# Reshaping a nanobody against DsbD

The target is the thiol:disulfide interchange protein DsbD from Gammaproteobacteria.

Target sequence: MGQTQAHLNFTQIKNVDELNSALAEAKGKAVMLDLYADWCVACKEFEKYTFSDPQVQSALKETVLLQANVTANNAQDKALLKQLNVLGLPTILFFNQQGQEQPEQRVTGFMDAAAFSAHLRNRQP

Starting nanobody, numbered sequentially along the chain: EVQLVESGGGLVQPGGSLTLSCAASGSLSDYDFVAWYRQAPGKKRELVAGIDRRDDKHYMDSVKGRFTISRDNAKNSVYLQMNSLRAEDTAVYYCAAIEEENILSMYWGQGTLVTVSS

Modelled complex:
């Protein structure tokens, strides 16, 4: 059963290999990677208050949406986090149409829908 | 840096109860999330229950209503009361302390084995 408020459909990735495959398949489109853990309150606030917003959803309609759940903190999770140089949550990464990460575009704290929409408008595809 | 030591595991029959304890060498209130995880043989480690800095509690669906997490900050301890145990709850249970800003350096105990069997 889907969530009653959220309409963003994230493709789940589990490790570095799946991320690289997803980036390769997404060539020609921007990519957003949401790093998530069950203990992360701000990650859940993004889902409830930000990703549910129609303006945010409209801004992301041509963006490939990926999510990695790192709750387990296992070897695959750690390898992914180390590859991406992610030290904490919440963290959202953005990749351009060539599959190259734009580190200056990372989001590393909660943003409400208005702030996040503005952030998305300032991305460079 | 905190050291965590779990205790209270053992062999118990289905439907039985156990209380797990986790003693910390320092203040647990300094961490954003303090939790019990478990890992059954051949399975991925999973979050069972946790307490955040605001004392809000989280439980995995399969243990809701059966398990209760609590902590005693004066004793630097966290507890997991496990009731109505099932064979599926058999696992090594780990205590963990998490800083949101340093997730590559989570602190883990050595684990305590819970076996639910006739």
């Amino acid at each position: 059963m889907g969530q009653t408020q959220a309409h963003l459909n994230f493709t789940q990735i589990k490790n570095v290999d799946e991320l690289n495959s997803a980036l390769a398949e997404a060539k020609g489109k921007a990519v957003m990677l949401d790093l998530y853990a069950d203990w992360c309150v701000a990650c859940k606030e993004f889902e409830k208050y930000t990703f549910s917003d129609p303006q945010v959803q409209s801004a992301l309609k041509e963006t490939v949406l990926l999510q990695a759940n790192v709750t387990a903190n296992n070897a695959q999770d750690k390898a992914l986090l180390k590859q991406l140089n992610v030290l904490g949550l919440p963290t959202i990464l953005f990749f351009n149409q060539q599959g190259q990460e734009q580190p200056e575009q990372r989001v590393t704290g909660f943003m409400d829908a208005a702030a996040f929409s503005a952030h998305l408008r300032n991305r460079q595809p | 840096e905190v050291q965590l030591v779990e205790s209270g595991g053992g062999l118990v029959q289905p439907g039985g109860s156990l209380t797990l304890s986790c003693a910390a060498s320092g203040s647990l209130s300094d961490y954003d999330f303090v939790a019990w995880y478990r890992q059954a043989p051949g399975k991925k480690r999973e979050l069972v229950a946790g307490i955040d800095r605001r004392d809000d509690k989280h439980y995995m669906d399969s243990v809701k209503g059966r398990f209760t997490i609590s902590r005693d900050n004066a004793k630097n301890s966290v507890y997991l009361q496990m009731n109505s145990l099932r064979a599926e709850d058999t696992a090594v249970y780990y205590c963990a302390a998490i800083e949101e800003e340093n997730i590559l350096s989570m602190y883990w105990g050595q684990g305590t084995l819970v076996t639910v069997s006739s």

All structures and changes in binding described here come from computation, and none has been measured.

## Across the binder's CDR loops

What does F33W do in CDR1?

Prediction: It ranks lower than the starting design, which remains the template, the best design so far. Both rings rest against target W39. Binder R54 gains a salt bridge to target E45, while binder L47 leaves target T71, suggesting that the larger ring shifts how the nanobody sits.

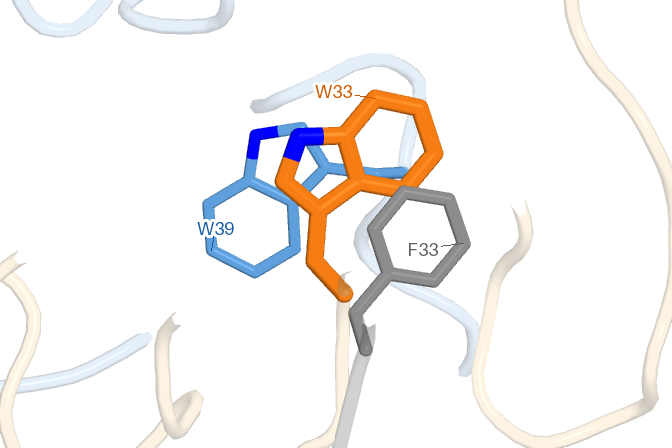
F33W beside target W39, with the old side chain in gray, the new in orange and the target residue in blue. Each close-up shows one of several predicted models, with close polar atoms joined by dashes; a bond that most other predictions lack is treated as absent in the text.

How does N102L fare in CDR3?

Prediction: It comes out about level and is not kept. Asparagine 102 forms a backbone-to-backbone hydrogen bond with target L87, whereas leucine only grazes L87 and G88. The salt bridge from binder R54 appears again and may offset the loss.

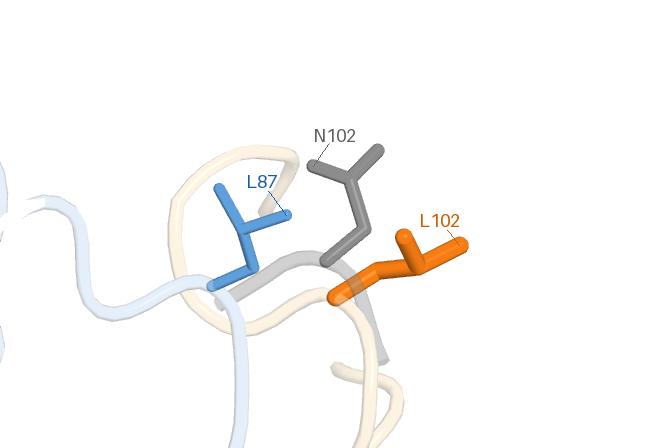
N102L beside target L87.

What follows from reversing a CDR2 charge with R54D?

Prediction: The ranking is essentially unchanged, and the template stays. Arginine hardly reaches target V41, while aspartate sits against it. Charge here seems to matter little.

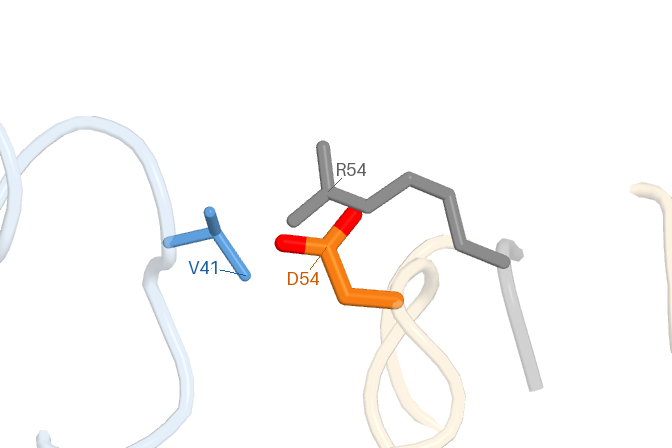
R54D with target V41.

What about D52I, nearby in CDR2?

Prediction: This mutation comes out behind. Aspartate only brushes target V41, while isoleucine lies against both V41 and W39. Added hydrophobic contact would ordinarily help, so the contacts leave this result unexplained.

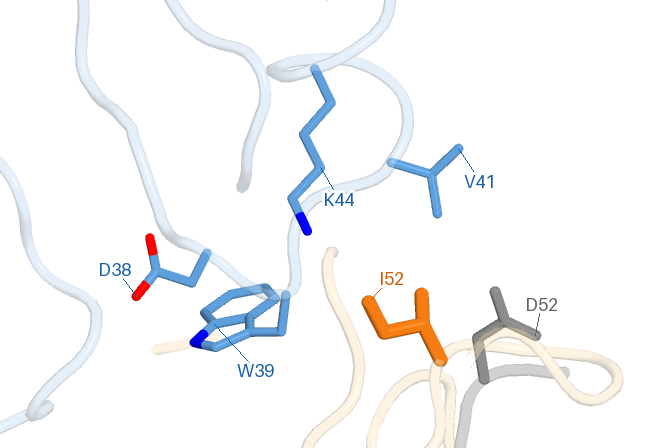
D52I among target D38, W39, V41 and K44.

## CDR3 beside the target helix

How does L104K compare with the template?

Prediction: It ranks lower. Leucine lies along target K78, L81 and K82. Lysine trades these for target L87, and binder I103 loses its backbone hydrogen bond to target N73. Leucine probably fits the helix's nonpolar surface, including the lysine stems, where another positive charge may be repelled.

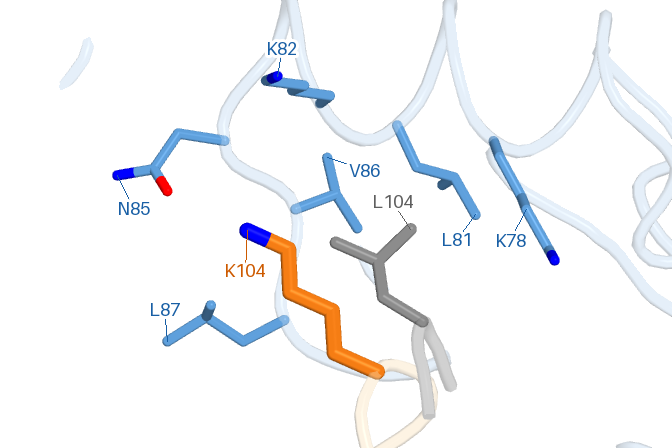
L104K with target K78, L81, K82 and L87.

And L104Y at the same position?

Prediction: Tyrosine also falls behind, so leucine stays. The ring rests on target V86 and L87, with hydrogen bonds to the backbone of L81, K82 and V86. These apparently fail to repay the lost helix packing, along with binder I103's bond to target N73 and its contact with L89.

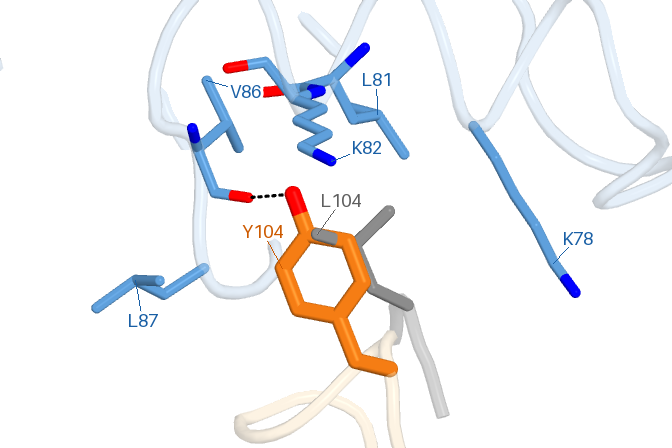
L104Y with target L81, K82, V86 and L87.

## CDR3 among the target loops

What happens with I98L?

Prediction: It ranks higher and becomes the template. Either side chain meets target W39, but binder D52 and H58 now join it there. The hydrogen bond from framework Y37 also moves from the backbone of target T71 to that of A72. The different branching may let the binder settle more closely around W39.

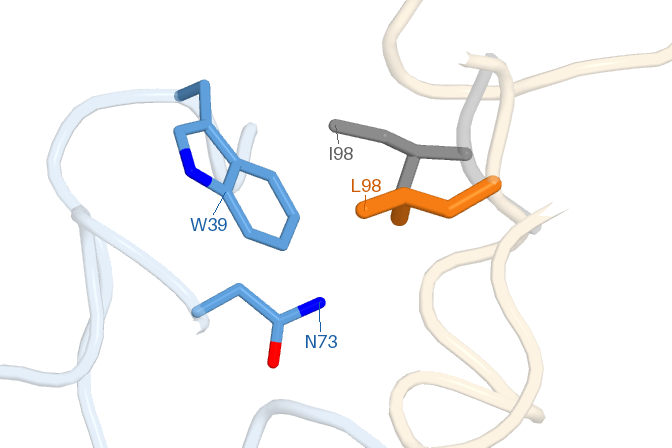
I98L near target W39 and N73.

What does the same exchange do as I103L?

Prediction: It comes out far behind. Leucine retains isoleucine's contacts with target W39, L81, G88 and L89 and the backbone bonds to N73 and L87, even adding packing against L87. However, binder D52 and H58 leave target W39. That rearrangement may contribute, though the local contacts do not explain so large a drop.

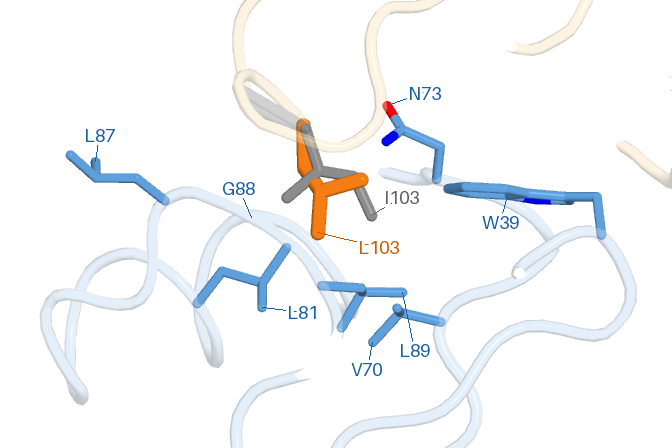
I103L among target W39, N73, L81, L87 and L89.

How does I103Y fare?

Prediction: Tyrosine comes out ahead and joins L98 in the template. It preserves isoleucine's contacts, and it also packs against target V70 and N73 and hydrogen-bonds to their backbones. The site appears to suit a long ring whose polar tip can reach backbone groups.

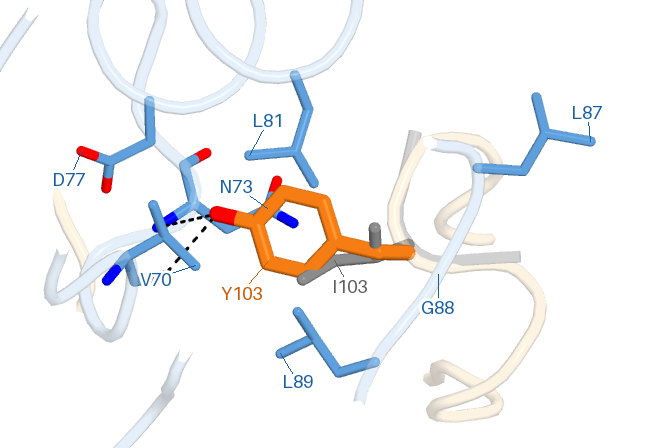
I103Y among target V70, N73, D77, L81 and L89.

What comes of M106P, toward the end of CDR3?

Prediction: The design ranks higher, and proline is carried forward. Methionine leans on target N73, which proline scarcely reaches. Binder L98 now meets N73 and binder D32 meets target W39, although some contacts with target V41 and G88 go. Proline's restricted backbone may hold the loop in a favorable shape.

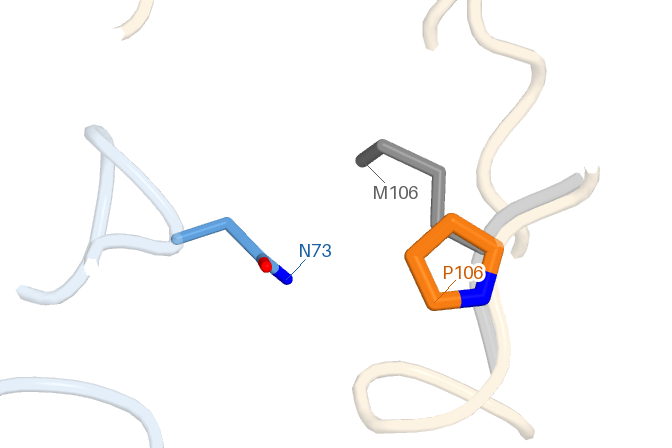
M106P beside target N73.

What is the effect of E101S?

Prediction: It ranks far lower. Glutamate only skims target L87, G88 and L89, and serine skims the first two, so direct contacts explain little. Elsewhere, binder D32 leaves target W39 and the framework contacts around target A72 rearrange. Glutamate might matter through loop shape or longer-range electrostatics.

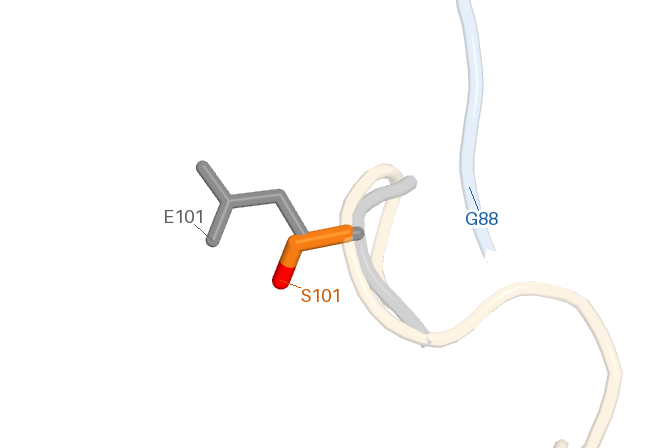
E101S next to target G88.

What if Y103I restores isoleucine, now that P106 is present?

Prediction: The reversal falls behind, and tyrosine stays. The bonds from the binder backbone to target N73 and L87 survive, but tyrosine's packing and side-chain hydrogen bonds at V70 and N73 vanish. This round supports the idea that those contacts matter.

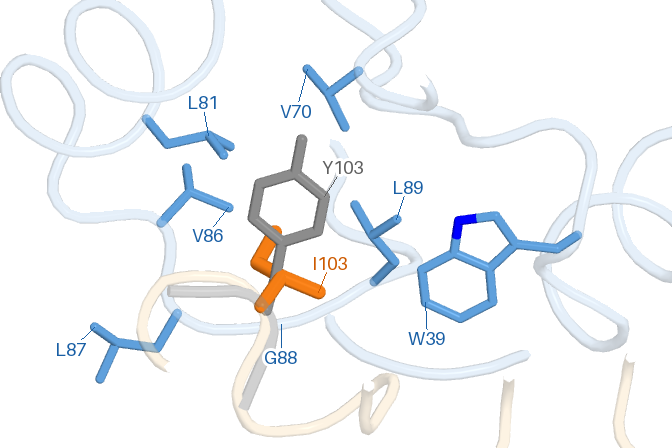
Y103I among target W39, V70, L81, L87 and L89.

## CDR2 near target V41

Where does R54Y place the design?

Prediction: It lands far behind the template. Arginine now rests on target V41, as does tyrosine, and binder D52 gains a salt bridge to target K44. These contacts do not account for the drop, though a rigid ring may be awkward here.

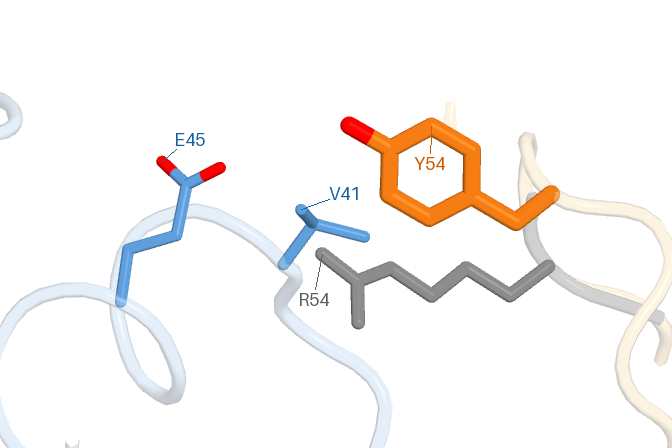
R54Y with target V41 and E45.

And R54I?

Prediction: Isoleucine ranks about the same, so arginine is retained. Contact with target V41 persists, and binder R53 joins it. As with aspartate earlier, the positive charge appears dispensable.

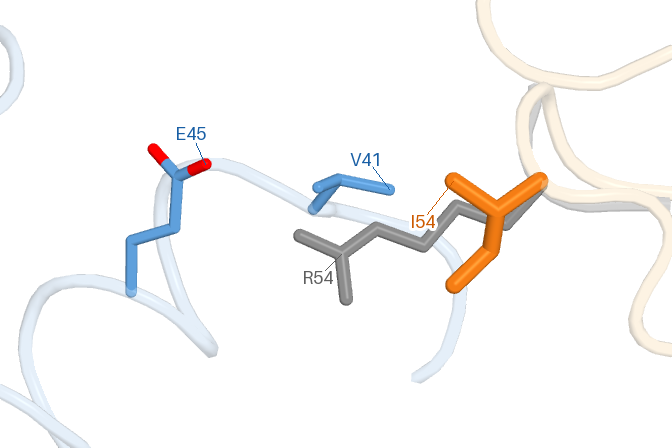
R54I with target V41 and E45.

## CDR3 around target L81

What does Y103R do?

Prediction: It ranks far lower. Tyrosine spans target W39, V70, N73, L81 and L89, but the arginine variant cannot be placed reliably, so its contacts are unknown. A charge in these largely nonpolar surroundings is a plausible cost.

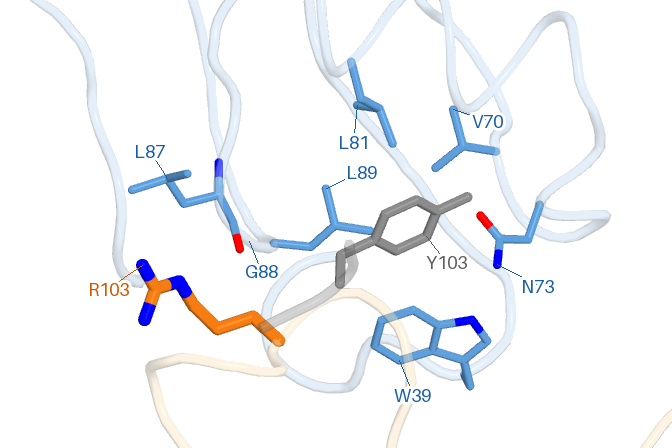
Y103R with target W39, V70, N73, L81 and L89.

How does L104F compare?

Prediction: It comes out far behind and is not kept. Leucine here touches target K78 and K82, and phenylalanine adds L81 and L87. Yet binder D32 loses target W39, and binder Y37 and L47 lose their bond and packing, respectively, at target A72. Extra bulk on the helix may displace the rest of the binder.

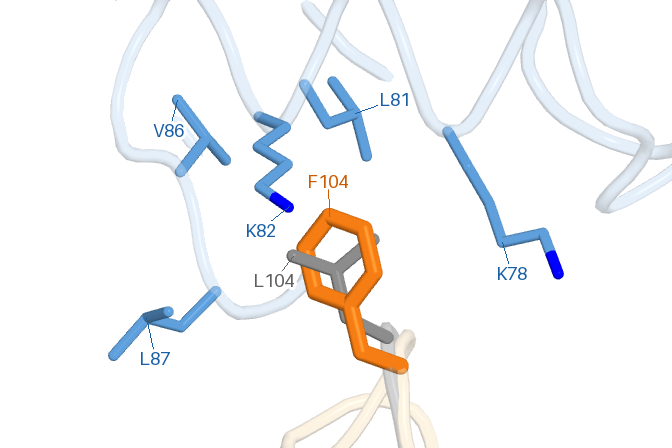
L104F with target K78, L81, K82 and L87.

## The whole interface

The best design carries I98L, I103Y and M106P. It ranks far higher than the start, and its interface is predicted with confidence.

Final sequence: EVQLVESGGGLVQPGGSLTLSCAASGSLSDYDFVAWYRQAPGKKRELVAGIDRRDDKHYMDSVKGRFTISRDNAKNSVYLQMNSLRAEDTAVYYCAALEEENYLSPYWGQGTLVTVSS

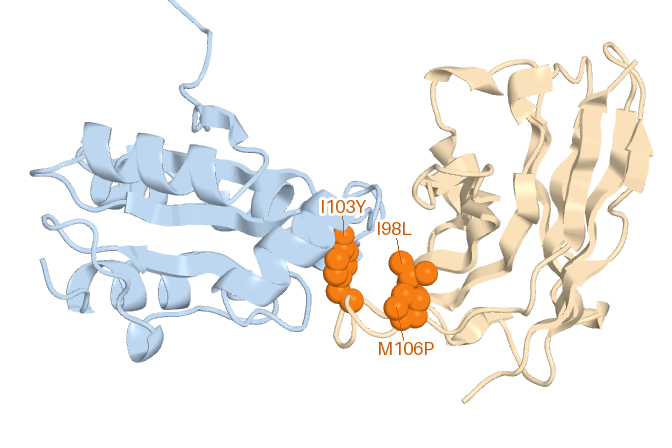
The final complex, with the target pale blue, the binder pale orange and side chains that differ from the start as orange spheres.

The predictions favor a binder that surrounds target W39, here with D32, F33, D52, H58, L98 and Y103. Binder E100 and Y103 pair with the backbone of target L89 and L87, while framework Y37 and L47 hold target A72.

In CDR3, they favor leucine at 98, tyrosine at 103 to reach target V70 and N73, leucine at 104 against the helix, and proline at 106. Glutamate at 101 is much preferred to serine despite its light contact.

Binder position 54 tolerates arginine, aspartate or isoleucine, but tyrosine ranks far lower. The predictions also disfavor tryptophan at 33, isoleucine at 52, leucine or arginine at 103, and lysine, tyrosine or phenylalanine at 104. Several of these add local contacts, so a mutation is best judged by how the whole modelled interface responds.